User: The target is the bacterial hydrogenase maturation factor HypC.

Target sequence: MCLAIPARLVELQADQQGVVDLSGVRKTISLALMADAVVGDYVIVHVGYAIGKIDPEEAERTLRLFAELERVQPPASEPMHGMNIHQEPA

Starting minibinder: SGPYKAIVDRMIPFLRSNGENKKANSLAKNRDDVAELARAFRDEDAEGRVRTVKKLQKKGADMQFILLLAIFIIKMLN

Predicted starting complex, target first:
Amino acid sequence: MCLAIPARLVELQADQQGVVDLSGVRKTISLALMADAVVGDYVIVHVGYAIGKIDPEEAERTLRLFAELERVQPPASEPMHGMNIHQEPA
Amino acid sequence: SGPYKAIVDRMIPFLRSNGENKKANSLAKNRDDVAELARAFRDEDAEGRVRTVKKLQKKGADMQFILLLAIFIIKMLN
Repeated sequence: MCLAIPARLVELQADQQGVVDLSGVRKTISLALMADAVVGDYVIVHVGYAIGKIDPEEAERTLRLFAELERVQPPASEPMHGMNIHQEPA
Repeated sequence: SGPYKAIVDRMIPFLRSNGENKKANSLAKNRDDVAELARAFRDEDAEGRVRTVKKLQKKGADMQFILLLAIFIIKMLN
């Protein structure tokens, strides 16, 4: 599973938009799902939306907990075909 | 949705066994909404995401934990 990487909000813009710094790359995202985002907040970004604030230390603790669950009970799904770009037109 | 709820139900005892009782209690209280949030993310259902996020926020849920968990649930289903 690819977990979302925390992004730091560096600028607030009009129309419920903001600029985040995602590992050194700046991207404009929507803040429409967040009522109280301020510059300096760490946020989870998914499909162009900030979907919540993150406390980085608590987020890291949560991700370590999920990694432990995955280690002792790996996903039941088939091998990852999602990296395979084959398509069969109908 | 059944498969999302099944993972939520497995996560609750795992959280308790790791000393994360507050997270486990919150997840137990919000199990249906967390499962629906994961479904809405996987299905790219923007209305469902907004609706469900607002419901969880109104209930005072730990949104950071729940959002990370929704993403994890999707991974466990793939």

Advisor: All structures and binding effects here are model predictions, so experiments might show something different.

User: With the starting binder as the template, what does M76F do?

Advisor: Predicted binding stays about the same. M76, in binder helix 4, rests against target P75, whereas phenylalanine only grazes P75 and Q73. Binder K75 also loses its packing against target E70, at no evident cost.

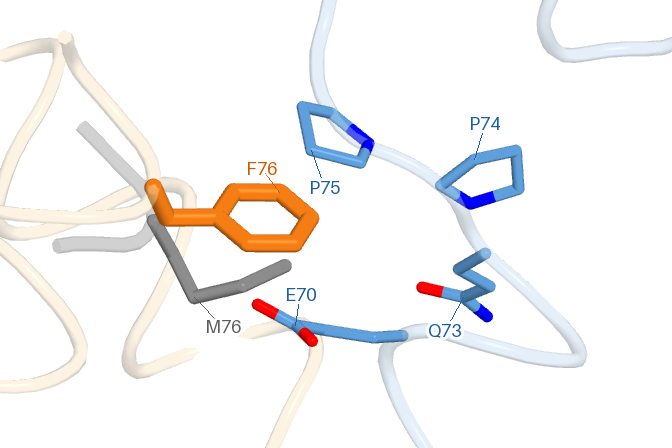
M76F, with the old side chain gray, the new one orange, and target E70, Q73, P74 and P75 blue. These views use one predicted model apiece and draw its polar contacts as dashes; some don't hold up in repeat predictions, and the text doesn't count them.

User: What about Q64K, in the same helix?

Advisor: This variant is a poorer predicted binder. The glutamine lies against target I54, D55 and A59 and hydrogen-bonds to the D55 backbone. With lysine, the binding arrangement is too uncertain to describe, so losing that bond is only a possible explanation.

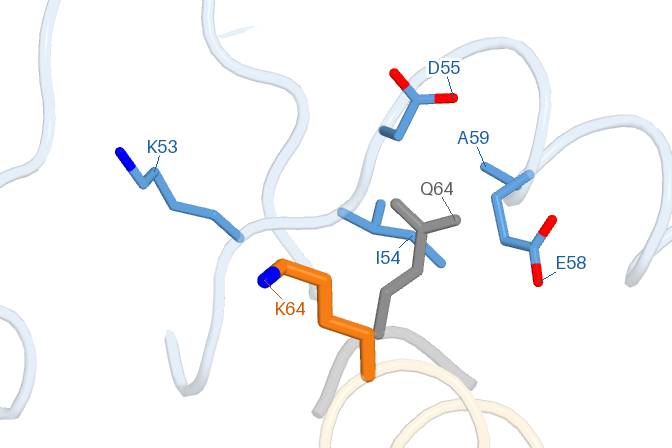
Q64K beside target I54, D55, E58 and A59.

User: How does R10A fare?

Advisor: The modelled interface holds level. Arginine and alanine alike only brush target Q73 from helix 1, suggesting that the long, charged side chain contributes little here. Elsewhere, binder M76 gains contact with target E70.

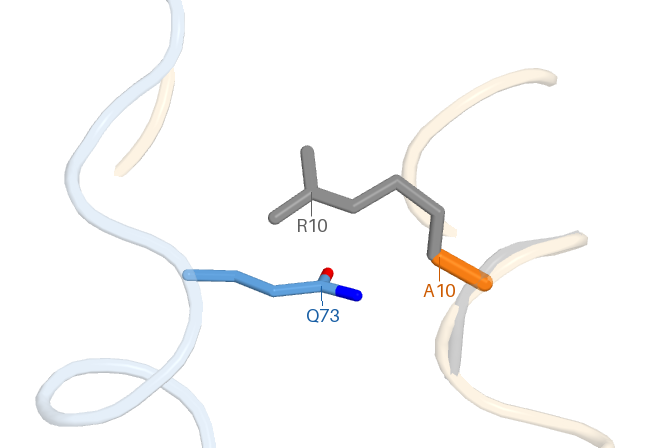
R10A near target Q73, with the old binder overlaid on the new pose.

User: And R49T, in helix 3?

Advisor: It brings a large predicted gain and becomes the template. Arginine has no stable target contact, while threonine sits against target V47. Binder A46 now meets V47 too, binder V50 reaches target Y49, and binder F41 gains a backbone hydrogen bond with target H46. The smaller side chain probably lets this face settle closer, outweighing a lost salt bridge between binder K23 and target E58.

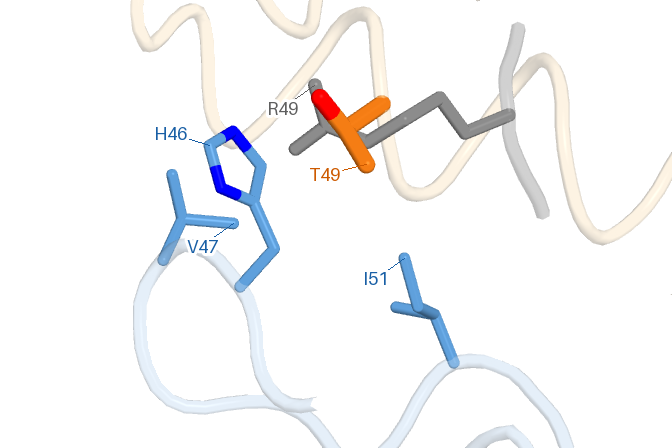
R49T with target H46, V47 and I51.

User: What does Q64S do on that template?

Advisor: The modelled interface deteriorates. Serine only skims target K53, I54 and D55, giving up glutamine's packing against I54 and its bond to the D55 backbone. Although polar, it is probably too short to make that bond.

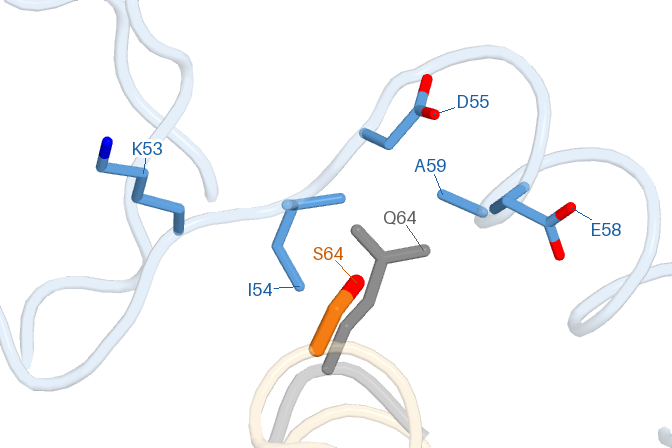
Q64S beside target K53, I54 and D55.

User: What happens with the loop substitution E20I?

Advisor: This variant is expected to be a much weaker binder. Isoleucine presses against target L65, which glutamate only grazes, but the binder shifts and its N18 loses contact with L65. The added hydrophobic contact may come at the expense of the overall fit.

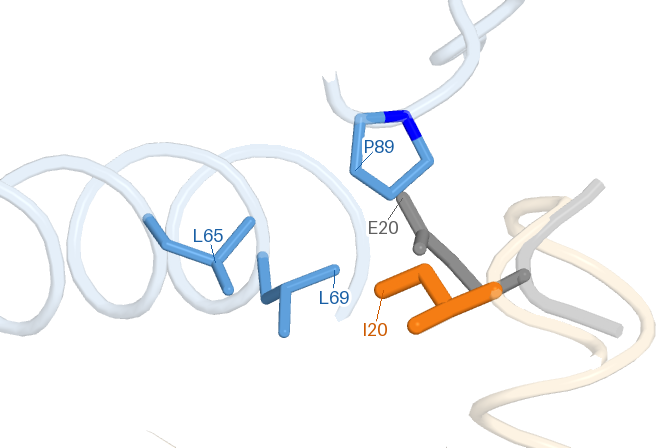
E20I near target L65, L69 and P89, with the old binder overlaid on the new pose.

User: How about F14Y, in helix 1?

Advisor: There is no appreciable predicted change. Tyrosine keeps the ring's contacts with target L65 and L69 and adds hydrogen bonds to their backbones. Those bonds may only repay the cost of taking the hydroxyl out of water.

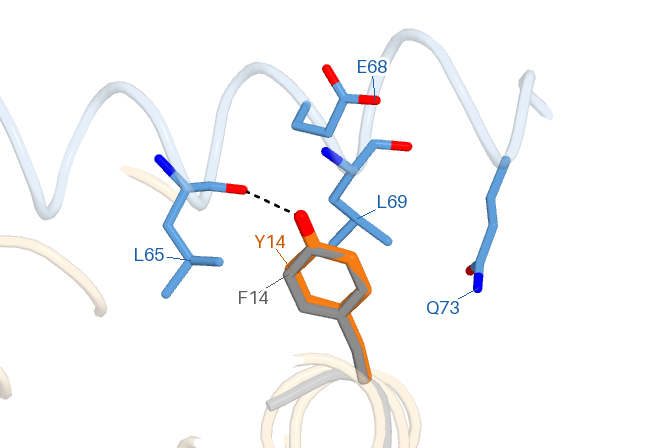
F14Y with target L65, E68, L69 and Q73.

User: And L69S, in the binder's helix 4?

Advisor: The modelled interface improves, and S69 joins T49 in the template. Leucine lies against target F66, which serine hardly reaches. Meanwhile, binder R10 gains contact with target Q73, and binder E20 and K23 meet target L65 as binder N18 loosens from it. Removing bulk may let neighbouring parts of the binder seat better, though the local contacts alone do not explain the gain.

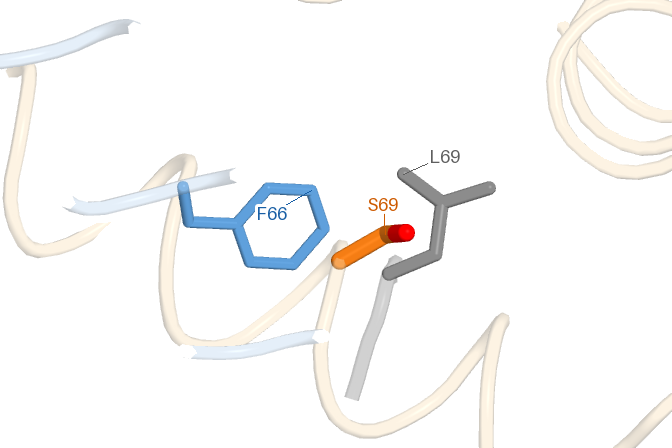
L69S beside target F66.

User: What does N18K change?

Advisor: Predicted binding is much the same. Asparagine sits at the margin of target L65, while lysine extends from helix 1 along L65 and E68 and forms a salt bridge with E68. Lost contacts, binder R10 with target Q73 and binder Q64 with target E58, may offset this.

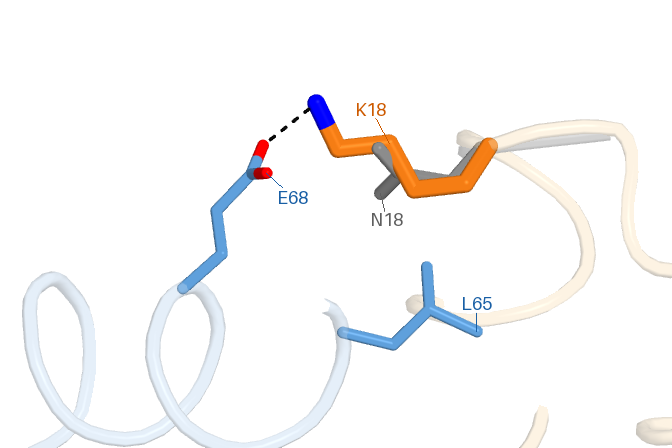
N18K with target L65 and E68.

User: And K23R, in helix 2?

Advisor: It is neither a predicted gain nor a loss. Lysine's salt bridge to target E58 and contact with target L65 give way to a hydrogen bond from arginine to target T62. Binder L15 and N18 take up contact with L65, so the exchange looks roughly even.

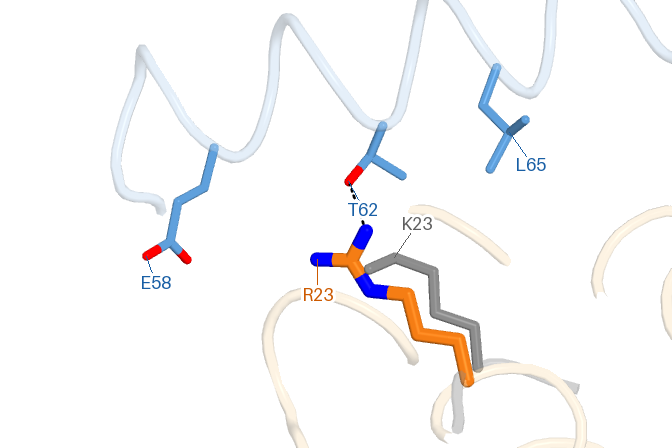
K23R with target E58, T62 and L65.

User: What comes of V53W, in helix 3?

Advisor: The result is a large predicted loss. Valine fits against target L33 and I51. Tryptophan keeps I51 and hydrogen-bonds to its backbone but gives up L33, while binder K54 also leaves L33 and binder T49 leaves target V47. The bulky ring probably wedges the helix away from this hydrophobic surface.

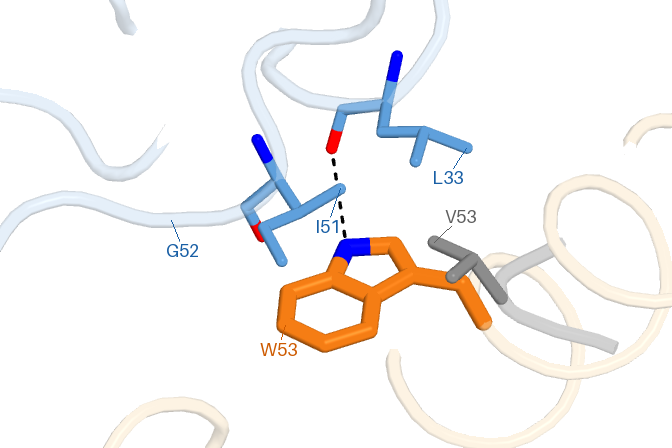
V53W with target L33, I51 and G52.

User: How does A6L compare with the template?

Advisor: It is an equivalent predicted binder. Neither alanine nor leucine makes lasting contact with the target from this early part of helix 1, so the added hydrophobic surface apparently goes unused.

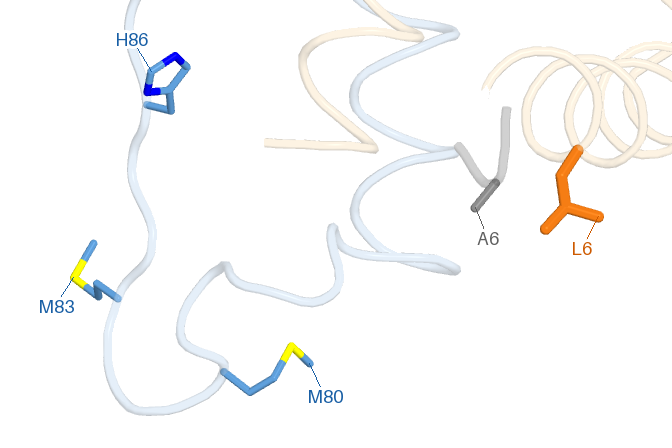
A6L with target M80, M83 and H86.

User: And its neighbour, I7V?

Advisor: The prediction hardly moves. Neither residue engages the target consistently, and valine keeps isoleucine's branched, hydrophobic character.

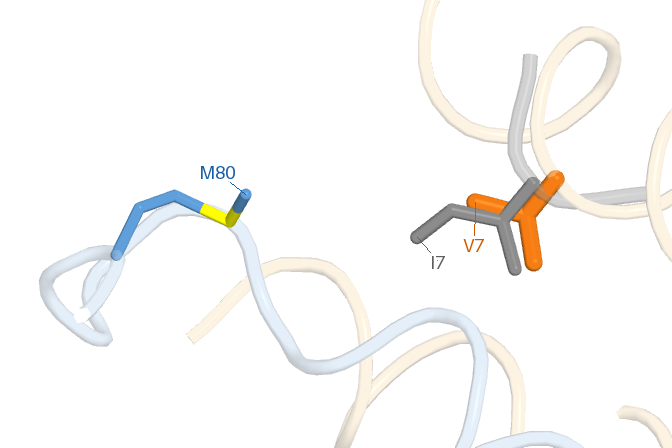
I7V with target M80.

User: What about E44R, in the loop before helix 3?

Advisor: The modelled interface is about as good as before. Both side chains only skirt target H46 and V47, which may be why reversing the charge matters so little. Binder V53 loses contact with target I51 without an evident penalty.

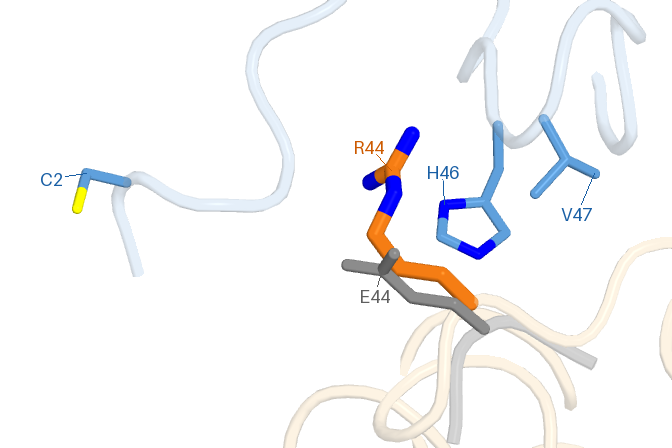
E44R near target C2, H46 and V47.

User: What is the effect of K54L?

Advisor: Expected binding is essentially unchanged. Both residues lean on target L33 from helix 3, suggesting that lysine's hydrocarbon stem already supplies what leucine offers.

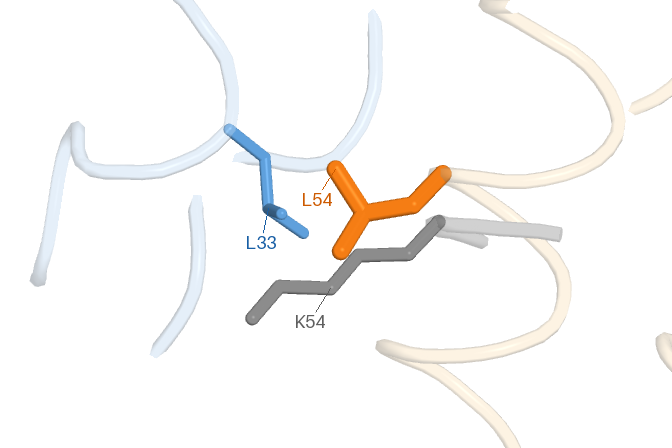
K54L beside target L33.

User: And F41M, in helix 2?

Advisor: This variant is a better predicted binder and becomes the template. Methionine retains phenylalanine's contacts with target H46 and I51, including the backbone hydrogen bond with H46. Elsewhere, binder N18 replaces K23 against target L65, and binder V53 loses target I51. A flexible chain may fit here more comfortably than a rigid ring, but the contacts give no clear reason.

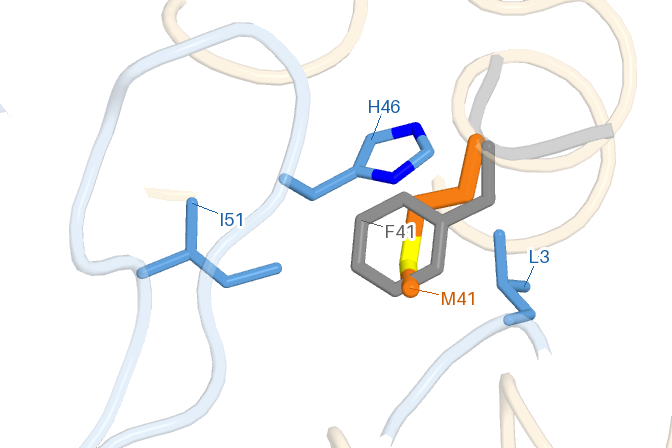
F41M with target L3, H46 and I51.

User: How does E44Y fare on that template?

Advisor: Predicted binding stays level. Tyrosine rests against target H46, which glutamate only brushes, while binder Q64 gains target A59 and binder I71 gains target L3. The extra contact brings no clear benefit, so the template keeps E44.

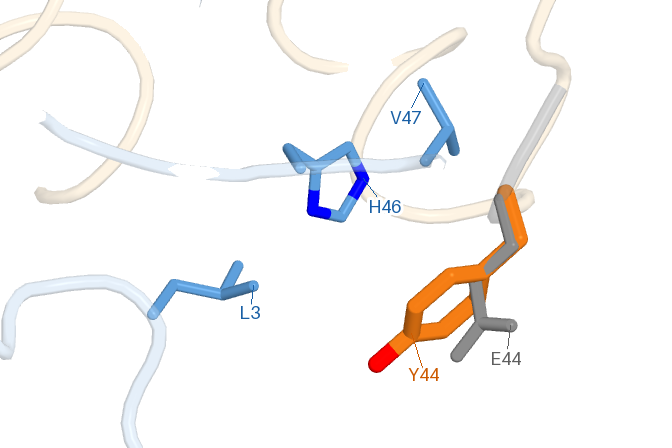
E44Y near target L3, H46 and V47.

User: What does Q64F do?

Advisor: The variant is expected to be a weaker binder. Phenylalanine covers target I54, D55, E58 and A59, but its ring cannot make glutamine's hydrogen bond to the D55 backbone, and binder L68 loses target I54. Together with the lysine and serine variants, this suggests that the position needs both glutamine's reach and its amide.

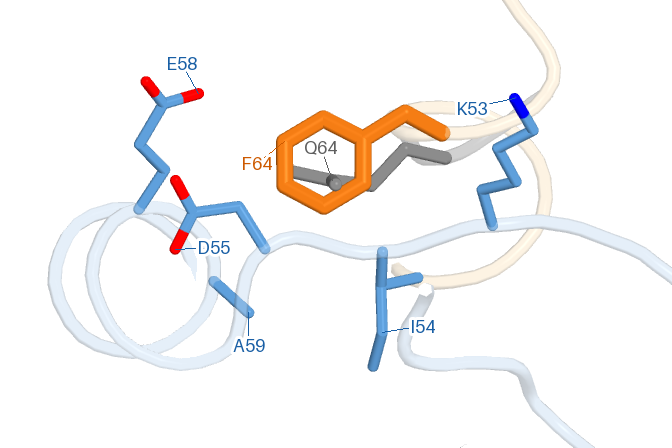
Q64F beside target I54, D55, E58 and A59.

User: Which design is best overall?

Advisor: The one carrying R49T, L69S and F41M. It is a far better predicted binder than the start, and its interface is modelled with confidence.

Its sequence: SGPYKAIVDRMIPFLRSNGENKKANSLAKNRDDVAELARAMRDEDAEGTVRTVKKLQKKGADMQFILLSAIFIIKMLN

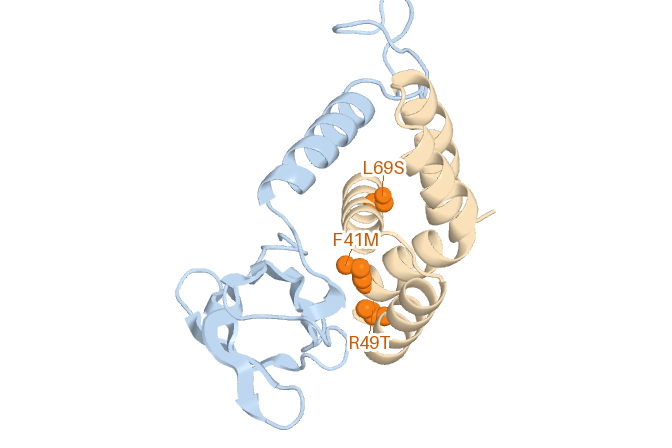
The whole final complex, with the target pale blue, the binder pale orange, and side chains that differ from the start as orange spheres.

User: What does this target want from a binder?

Advisor: The predictions favor hydrophobic cover over two areas. On the target's helix, binder M11, F14, F65, L68 and F72 meet a surface formed largely by T62, L65, F66 and L69, and binder K75 forms a salt bridge with target E70. Of these binder positions only 14 is varied, so their importance is inferred from contacts. Around target L33, H46, V47, Y49 and I51, the interface rests on binder M41 and the compact A46, T49, V50 and V53.

In the binder, the predictions prefer threonine to arginine at 49, methionine to phenylalanine at 41, and serine to leucine at 69, with glutamine kept at 64 to bond to the target's D55 backbone. They disfavor tryptophan at 53, isoleucine at 20, and lysine, serine or phenylalanine at 64. New polar bonds from 14, 18 or 23 bring no net predicted gain, so a close overall fit appears to matter more than added contacts.